Editing a nanobody against a Methylocystaceae DNA-binding protein

The surface covered by this nanobody was formed by several helices and adjoining loops, where leucines and a phenylalanine lay among lysines and glutamates. It belonged to a DNA-binding protein from a Methylocystaceae bacterium, of which the sequence here may be one domain. All structures and binding outcomes were computed, and none was measured.

Target sequence: MYESKNKYASQKEKLFTLSERLEHGMLKPQEVWSLAGKAKTTFYEDVKAGKVVLRKIGLRSSGVYGPDAKRYIESCLSFVGD

Starting nanobody: QVQLQESGGGLVQAGGSLRLSCAASGSTSSIILTGWYRQAPGKEREFVAAINFLGTTRYADSVKGRFTISRDNAKNTVYLQMNSLKPEDTAVYYCAVREYGEPPFGYWGQGTQVTVSS

Folding the sequences together gives this model.
């Protein structure tokens, strides 16, 4: 019971944190394509096409600015093809 | 993990209305997208409507203006209000959810029959 409650709260906080980061923060590329329902390869095609912009956040890491990620996710219409 | 129960299907006259419900139970806090699909006999399953964790909704062109998807987070239930029903809407309606993860996961309900008579 105690352990289950902690796991539940942790998962809920993770999704809440993603929502907050979509407003003011940064998301990892994998988080963005997962939320958008895109395959990894399709996501990077969209990056090349300028539909979503990657920003360097470290030597070997990139991210998407939250408001840009939100716009991209909202533009992705298909639930199909999981 | 996540179990889905559709309800609200049935037989209705053309022009009538039905409201489908998709109640989710289990570990529902990771659901990022809930949608409705339908499949008529002899046809491929087709998208009807979806709502994501931000509240953004999408509809197939064939149902825009007639169907409305909505969510009640307190009940972990997504609704599909179907108005101005046509015989062409006759199908088995399936609820589906996607959870956040790598890779993304999806769960499907067993479906509920909607039959629209002339």
């Amino acid at each position: 019971m105690y352990e289950s409650k902690n796991k539940y709260a942790s998962q809920k906080e993770k999704l809440f944190t993603l929502s907050e980061r979509l407003e003011h923060g940064m998301l990892k590329p994998q988080e963005v394509w997962s939320l958008a329902g895109k395959a990894k390869t399709t996501f990077y095609e969209d990056v090349k096409a300028g539909k979503v912009v990657l920003r360097k956040i470290g030597l070997r890491s990139s991210g998407v600015y939250g408001p840009d990620a939100k716009r991209y996710i909202e533009s992705c219409l298909s639930f199909v093809g999981d | 993990q996540v179990q889905l129960q559709e309800s609200g299907g049935g037989l209705v006259q053309a022009g009538g209305s039905l409201r489908l419900s998709c109640a989710a139970s289990g570990s529902t806090s990771s659901i990022i997208l809930t949608g409705w699909y339908r499949q008529a006999p002899g046809k491929e399953r087709e998208f009807v409507a979806a709502i994501n964790f931000l509240g953004t909704t999408r509809y197939a062109d064939s149902v825009k203006g007639r169907f409305t998807i909505s969510r009640d987070n307190a009940k972990n239930t997504v609704y599909l209000q179907m108005n101005s029903l046509k015989p062409e809407d006759t199908a088995v309606y399936y609820c589906a959810v996607r959870e956040y993860g790598e890779p993304p996961f999806g769960y499907w309900g067993q479906g509920t029959q909607v039959t629209v008579s002339s």

Residues are numbered sequentially along each chain, without an antibody numbering scheme. The starting binder used all three of its binding loops: CDR1 lay near target Gln11 and Leu15, CDR2 reached target Leu22 and Glu74, and CDR3 lay by target Ser34 and Gly37. At each step a script edited the best binder so far, called the parent, and the variant was compared with it.

Step 1. After p.Asn52Phe/p.Pro104Arg, the binder was predicted to bind tighter. In CDR2, Asn52 had only grazed target Ile73, whereas Phe52 rested against target Ile73, Glu74 and Leu77, plausibly covering exposed nonpolar surface. In CDR3, Pro104 had no lasting contact, while Arg104 reached the oppositely charged target Asp82. Either edit could have supplied the gain, and both were carried forward.

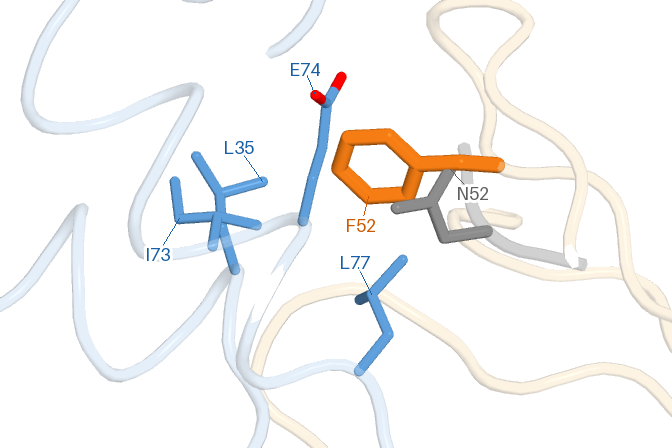
The p.Asn52Phe edit beside target Leu35, Ile73, Glu74 and Leu77, with the old side chain gray, the new one orange and target residues blue. Here and below, any dashes link polar atoms that lie close in one sampled model; the text goes by what most predictions agree on, which may be fewer bonds.

Step 2. The pair p.Ser29Asn/p.Phe53Leu probably bound far more loosely than the parent. Ser29 in CDR1 had touched target Lys12, and Phe53 in CDR2 had leaned on target Leu35. The variant could not be placed reliably, so its contacts were unknown. Losing the broad aromatic ring may have mattered, but the edits were not separated.

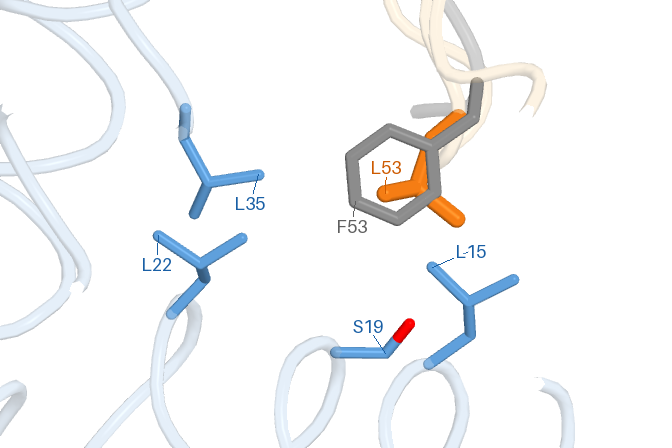
The p.Phe53Leu edit near target Leu15, Ser19, Leu22 and Leu35.

Step 3. Relative to the parent, p.Gly101Asp/p.Phe105Glu weakened the predicted interaction. These CDR3 positions had only brushed the target, Gly101 at Ser34 and Phe105 at Ser78. No dependable model of the complex emerged. Added negative charge or lost glycine flexibility could have been responsible.

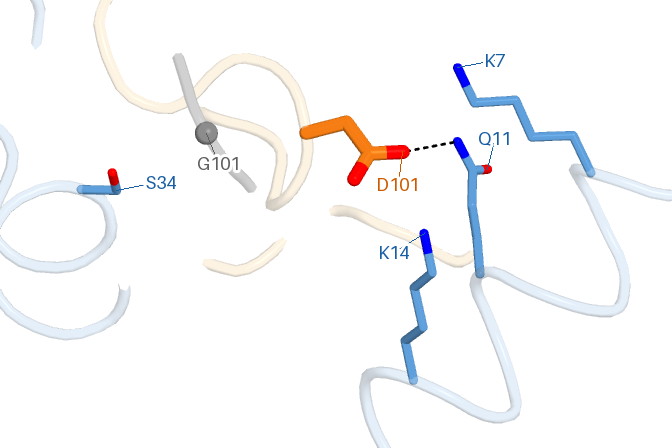
The p.Gly101Asp edit near target Lys7, Gln11, Lys14 and Ser34.

Step 4. In the presence of p.Thr56Phe/p.Arg58Asn, modelled binding appeared diminished. Both CDR2 residues had hydrogen-bonded to target Glu74, Arg58 through that residue's backbone, and Arg58 had also touched target Phe79. The variant's placement was uncertain. Phenylalanine lacks threonine's hydroxyl, a possible cost beside an acidic residue, though neither edit could be blamed alone.

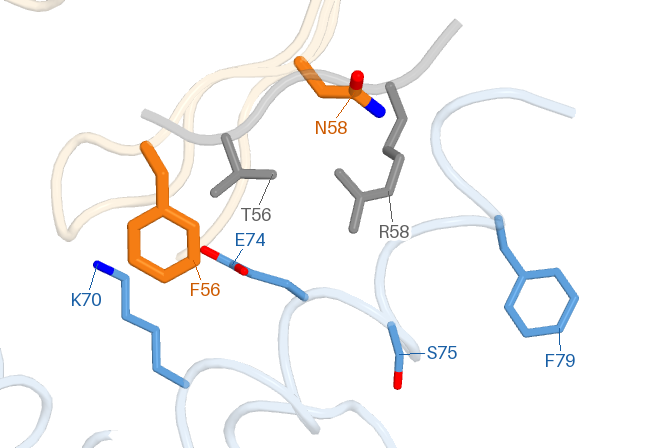
The p.Thr56Phe/p.Arg58Asn edits near target Lys70, Glu74, Ser75 and Phe79.

Step 5. For p.Phe52Val/p.Gly101Asn, the prediction was greatly reduced binding. Binder Phe52 had spanned target Ile73, Glu74 and Leu77, and Gly101 had skimmed target Ser34. Valine has less reach, and asparagine restricts a loop more than glycine does. Without a trustworthy structure, both explanations remained guesses.

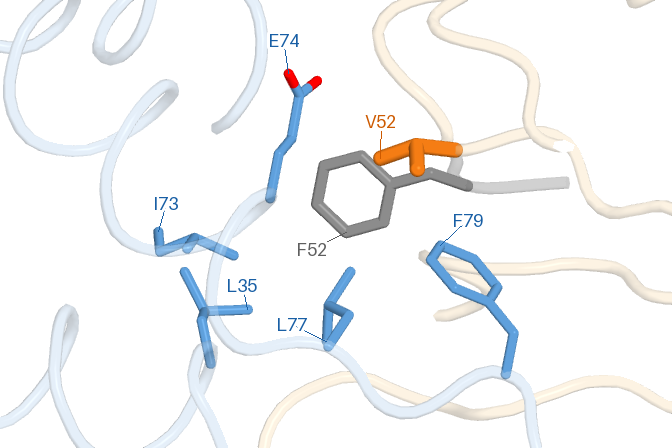
The p.Phe52Val edit near target Ile73, Glu74, Leu77 and Phe79.

Step 6. With p.Arg98Tyr/p.Gly101Leu, computed binding went down sharply. Arg98 in CDR3 had hydrogen-bonded to the backbone of target Leu35, a bond that a rigid ring might struggle to reproduce. The variant found no convincing position on the target. Gly101, beside target Ser34, had again been replaced alongside another residue, leaving its own role unresolved.

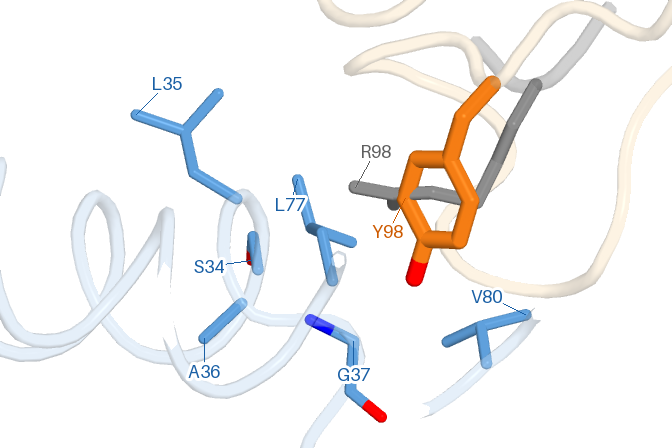
The p.Arg98Tyr edit near target Ser34, Leu35, Ala36 and Gly37.

Step 7. After p.Tyr100Leu, the binder was expected to bind more loosely. Tyr100 in CDR3 had nestled among target Lys14, Leu15, Leu18, Ser34 and Leu35. Although the variant's contacts could not be established, this lone edit suggested that being hydrophobic was not enough. The site probably suited tyrosine's larger, flat ring.

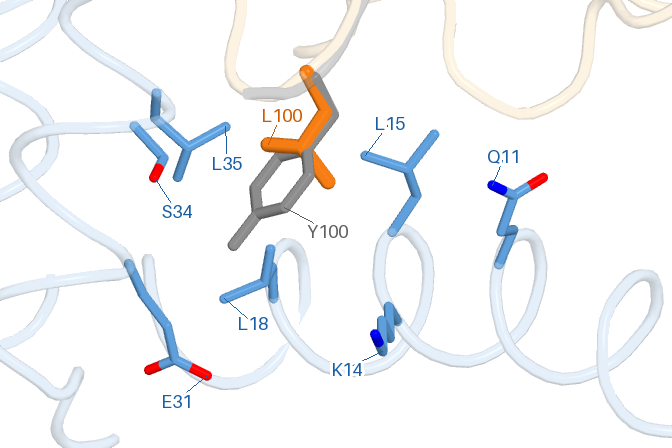
The p.Tyr100Leu edit among target Lys14, Leu15, Leu18, Ser34 and Leu35.

Step 8. On its own, p.Arg98Tyr probably left binding far looser than the parent's. Again no reliable complex was obtained, so this edit could produce a large loss without the Gly101 edit of step 6. Arginine's long, flexible hydrogen-bond donor seemed better suited than tyrosine to reaching the backbone of target Leu35.

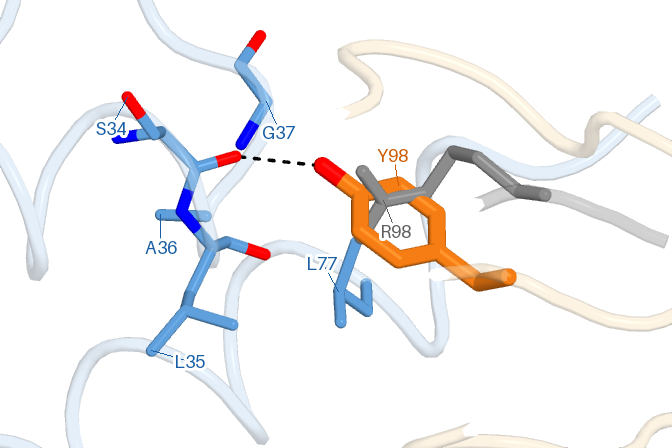
The p.Arg98Tyr edit near target Leu35, Ala36, Gly37 and Leu77.

Step 9. Relative to the parent, p.Phe52Tyr/p.Arg98Phe made the predicted interaction much weaker. The edits added a hydroxyl to the ring beside target Ile73 and Leu77, and removed the donor to the backbone of target Leu35. The binding arrangement was unresolved. Given step 8, an aromatic at binder position 98 might have explained the loss, so Tyr52 could not be judged.

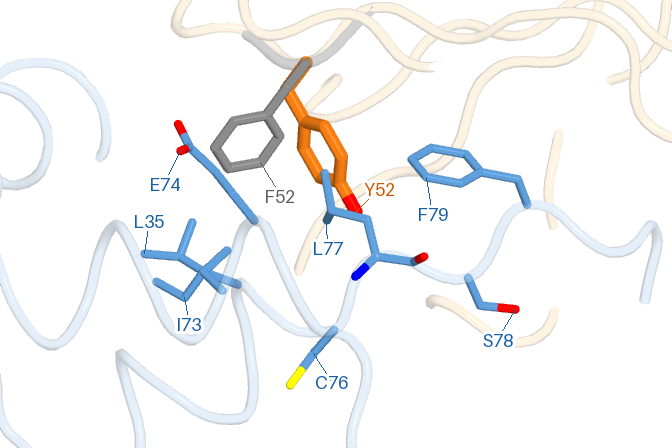
The p.Phe52Tyr edit, with the variant laid onto the parent's pose, near target Ile73, Glu74, Leu77 and Phe79.

Step 10. In the presence of p.Pro103Thr, modelled binding appeared greatly enhanced. Pro103 in CDR3 had made only glancing contact with target Gly37, whereas Thr103 settled against both Gly37 and Lys38. Removing proline's backbone constraint may have let the binder follow this target loop more closely. The edit was carried forward.

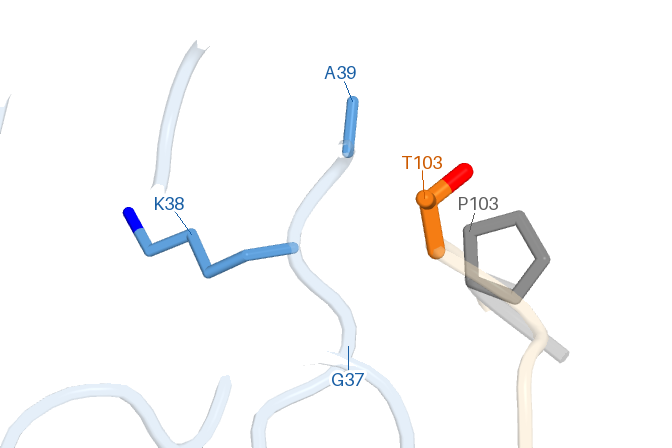
The p.Pro103Thr edit beside target Gly37, Lys38 and Ala39.

Step 11. For p.Ile32Val, the prediction was enhanced binding. Ile32 in CDR1 had touched target Leu15 and Leu35, while the shorter valine kept only Leu15. Binder Phe53 gained contact with that leucine, but binder Ser30 lost its hydrogen bond to target Gln11. These mixed changes did not clearly explain the gain. Val32 joined the parent.

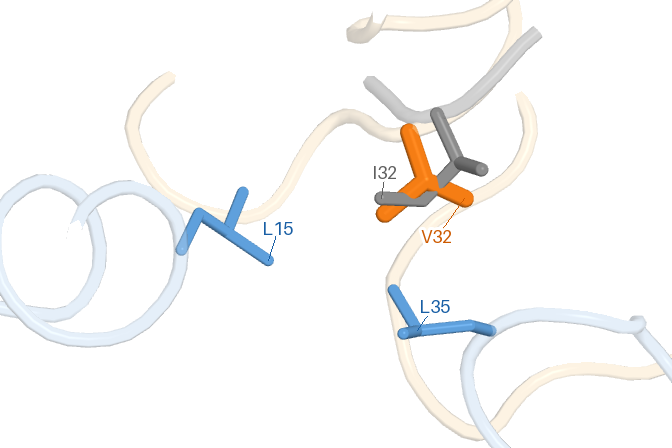
The p.Ile32Val edit beside target Leu15 and Leu35.

Step 12. With p.Phe53Tyr/p.Leu54Tyr, computed binding went up. In CDR2, Tyr53 kept phenylalanine's contacts with target Leu15 and Leu35 and added backbone hydrogen bonds to target Leu15 and Ser19. Leu54 had touched target Ser19 and Leu22; Tyr54 lay against Leu22, Lys70 and Glu74, hydrogen-bonding to the last. Binder Arg58 also formed a salt bridge with target Glu74, and Val32 reached target Leu35. Rings bearing hydroxyls plausibly suited this partly nonpolar, partly polar surface. Both edits were kept, sharing the credit.

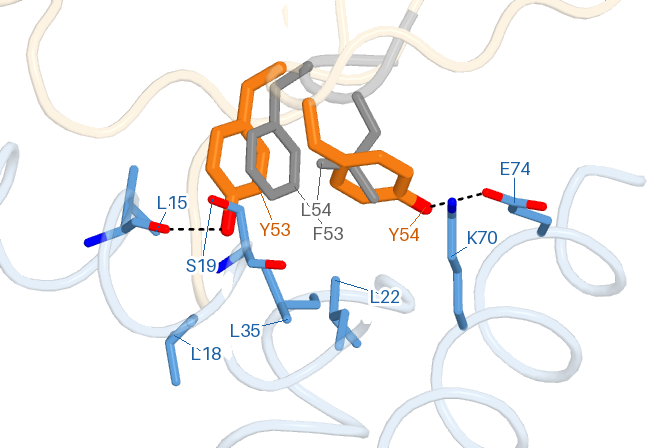
The p.Phe53Tyr/p.Leu54Tyr edits near target Leu15, Ser19, Leu22, Leu35, Lys70 and Glu74.

Step 13. After p.Arg98Asn, the binder was predicted to bind far more loosely. Asn98 lost the hydrogen bond to the backbone of target Leu35 and scarcely reached target Gly37. Binder Phe47 also left target Phe79, and the Arg58 salt bridge disappeared. With neither aromatics nor a short amide substituting, arginine's combination of reach, charge and hydrogen bonding seemed important.

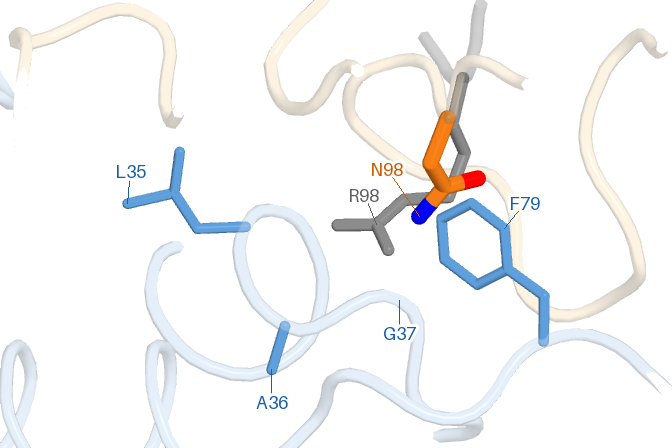
The p.Arg98Asn edit near target Leu35, Ala36, Gly37 and Phe79.

Step 14. The p.Arg58Ser variant was probably indistinguishable from the parent in binding. Ser58 kept contact with target Leu77 but gave up the salt bridge to target Glu74. That bridge apparently added little, perhaps because binder Tyr54 and Thr56 already offered the glutamate partners. The parent retained Arg58.

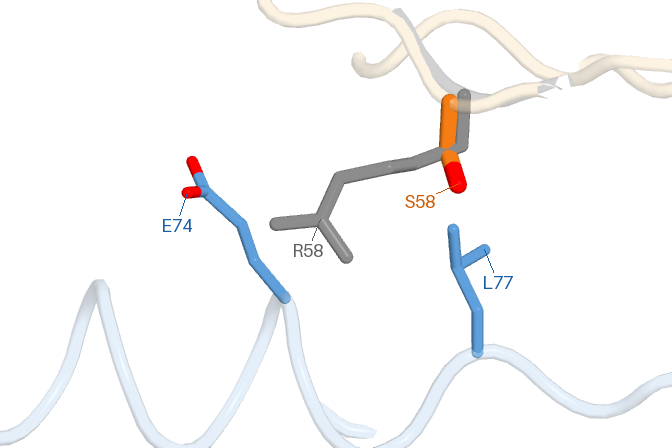
The p.Arg58Ser edit beside target Glu74 and Leu77.

Step 15. Relative to the parent, p.Ser30Asn/p.Arg58Trp greatly weakened the predicted interaction. Ser30 had hydrogen-bonded to target Gln11 in this parent, but Asn30 merely brushed Tyr8 and Gln11. Trp58 exchanged the salt bridge for broad contact with target Leu22, Lys70, Ile73, Glu74 and Leu77. The whole binder shifted, parting its Val32 from target Leu35, Phe47 from Phe79, and Phe52 from Ile73. Tryptophan's bulk may have displaced a better fit, although Asn30 could have contributed.

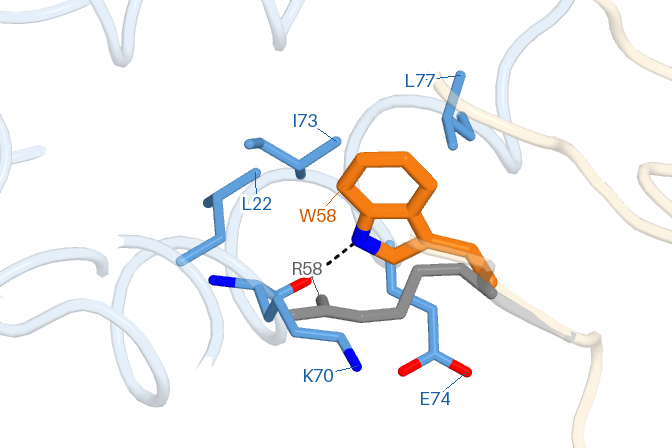
The p.Arg58Trp edit, with the old binder laid onto the new pose, near target Leu22, Lys70, Ile73, Glu74 and Leu77.

Step 16. In the presence of p.Ala50Leu/p.Phe52Ile, modelled binding appeared unaffected. In CDR2, position 50 traded target Phe79 for Leu77, and Ile52 only grazed target Ile73 and Leu77, where phenylalanine had lain closely. Binder Tyr37 gained a hydrogen bond to the backbone of target Gly81. The larger Leu50 may have offset the smaller Ile52, so the ring was not indispensable. Neither edit was kept.

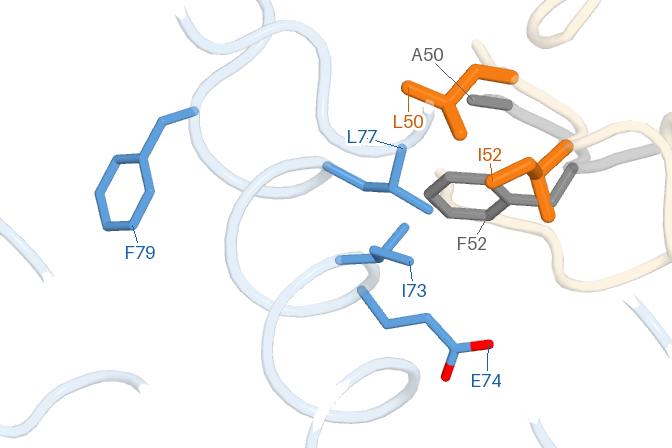
The p.Ala50Leu/p.Phe52Ile edits near target Ile73, Glu74, Leu77 and Phe79.

Step 17. For p.Glu102Ser, the prediction was essentially no change in binding. Both side chains at this CDR3 position sat at the fringe of target Gly37, suggesting that the charge contributed little. The parent kept Glu102.

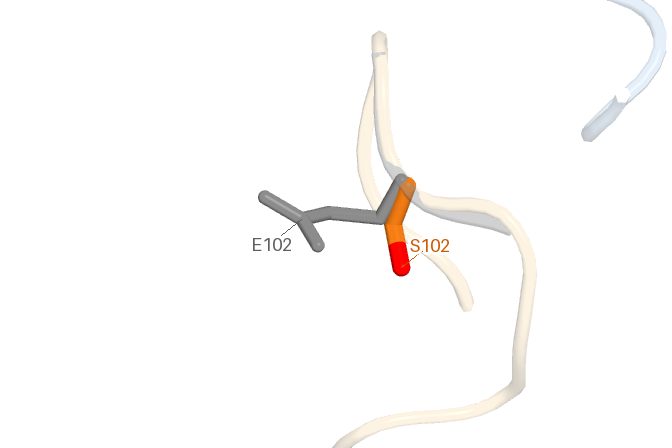
The p.Glu102Ser edit, with no target residue close enough to be drawn.

Step 18. With p.Tyr54Arg/p.Glu102Tyr, computed binding fell steeply. Binder Tyr54 had covered target Leu22 and Lys70 and hydrogen-bonded to Glu74, while Glu102 had hardly met target Gly37. No credible complex was found. Arginine may have sat poorly beside the lysine, or a bulky Tyr102 may have disturbed CDR3 where serine had not.

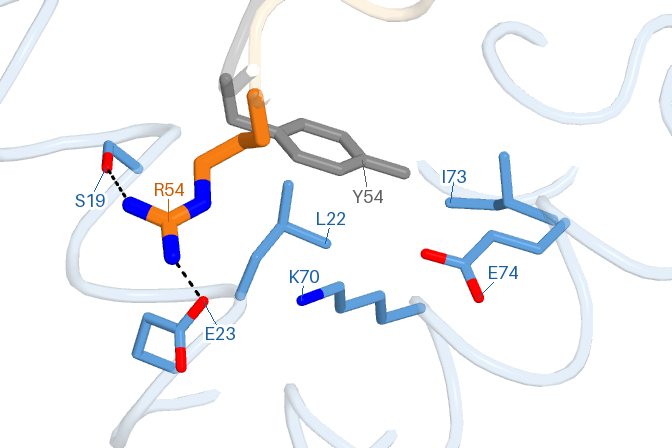
The p.Tyr54Arg edit near target Leu22, Glu23, Lys70 and Glu74.

Step 19. After p.Ser27Leu/p.Phe52Asn, the binder was expected to bind much more loosely. In CDR1, Ser27 had no steady contact, and Leu27 only skimmed target Tyr8. Asn52 kept target Leu77 but lost Ile73 and Glu74, and binder Val32, Phe47 and Tyr53 also lost interactions. This agreed with step 1 in suggesting a nonpolar preference at position 52, though neither step isolated it.

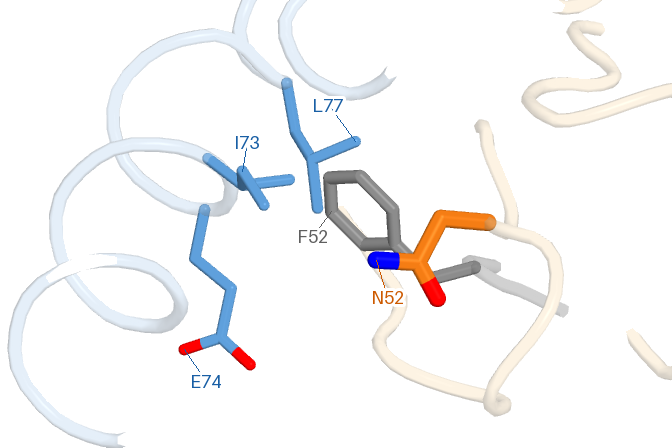
The p.Phe52Asn edit beside target Ile73, Glu74 and Leu77.

The best design was the one from step 12, carrying p.Ile32Val/p.Asn52Phe/p.Phe53Tyr/p.Leu54Tyr/p.Pro103Thr/p.Pro104Arg. It was predicted to bind far better than the start, with a confidently modelled interface.

Final nanobody: QVQLQESGGGLVQAGGSLRLSCAASGSTSSIVLTGWYRQAPGKEREFVAAIFYYGTTRYADSVKGRFTISRDNAKNTVYLQMNSLKPEDTAVYYCAVREYGETRFGYWGQGTQVTVSS

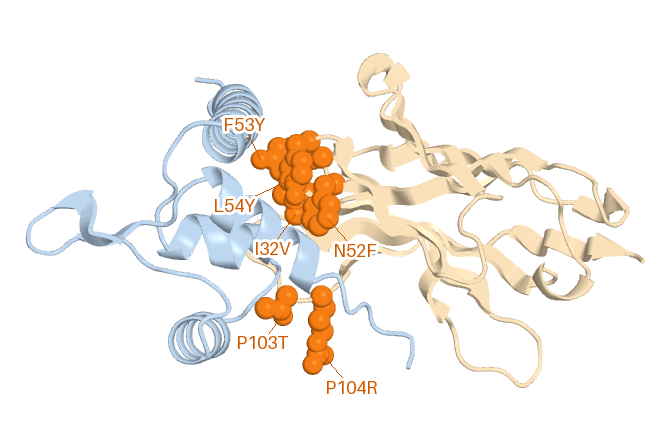
The whole final complex, with the target pale blue, the binder pale orange and side chains that differ from the start shown as orange spheres.

The predictions favored aromatic cover for the target's leucine-rich helices: binder Tyr100 and Tyr53 around target Leu15 and Leu35, with the smaller Val32 alongside, and Tyr54 between target Leu22 and Glu74. They favored nonpolar bulk at binder position 52 against target Ile73 and Leu77, Arg98 reaching the backbone of target Leu35, and threonine over proline at position 103 beside target Gly37 and Lys38. Binder Leu33, Tyr37, Phe47, Ala50 and Phe105 surrounded target Phe79 in the final model, though none was tested alone. Binder positions 58 and 102 each tolerated serine.

The clearest edits to avoid were replacing binder Arg98 or shrinking Tyr100 to leucine. On weaker evidence from paired edits, the predictions also favored keeping Gly101 and the hydrogen-bonding Ser30 and Thr56, and avoiding large aromatics at binder positions 58 and 102.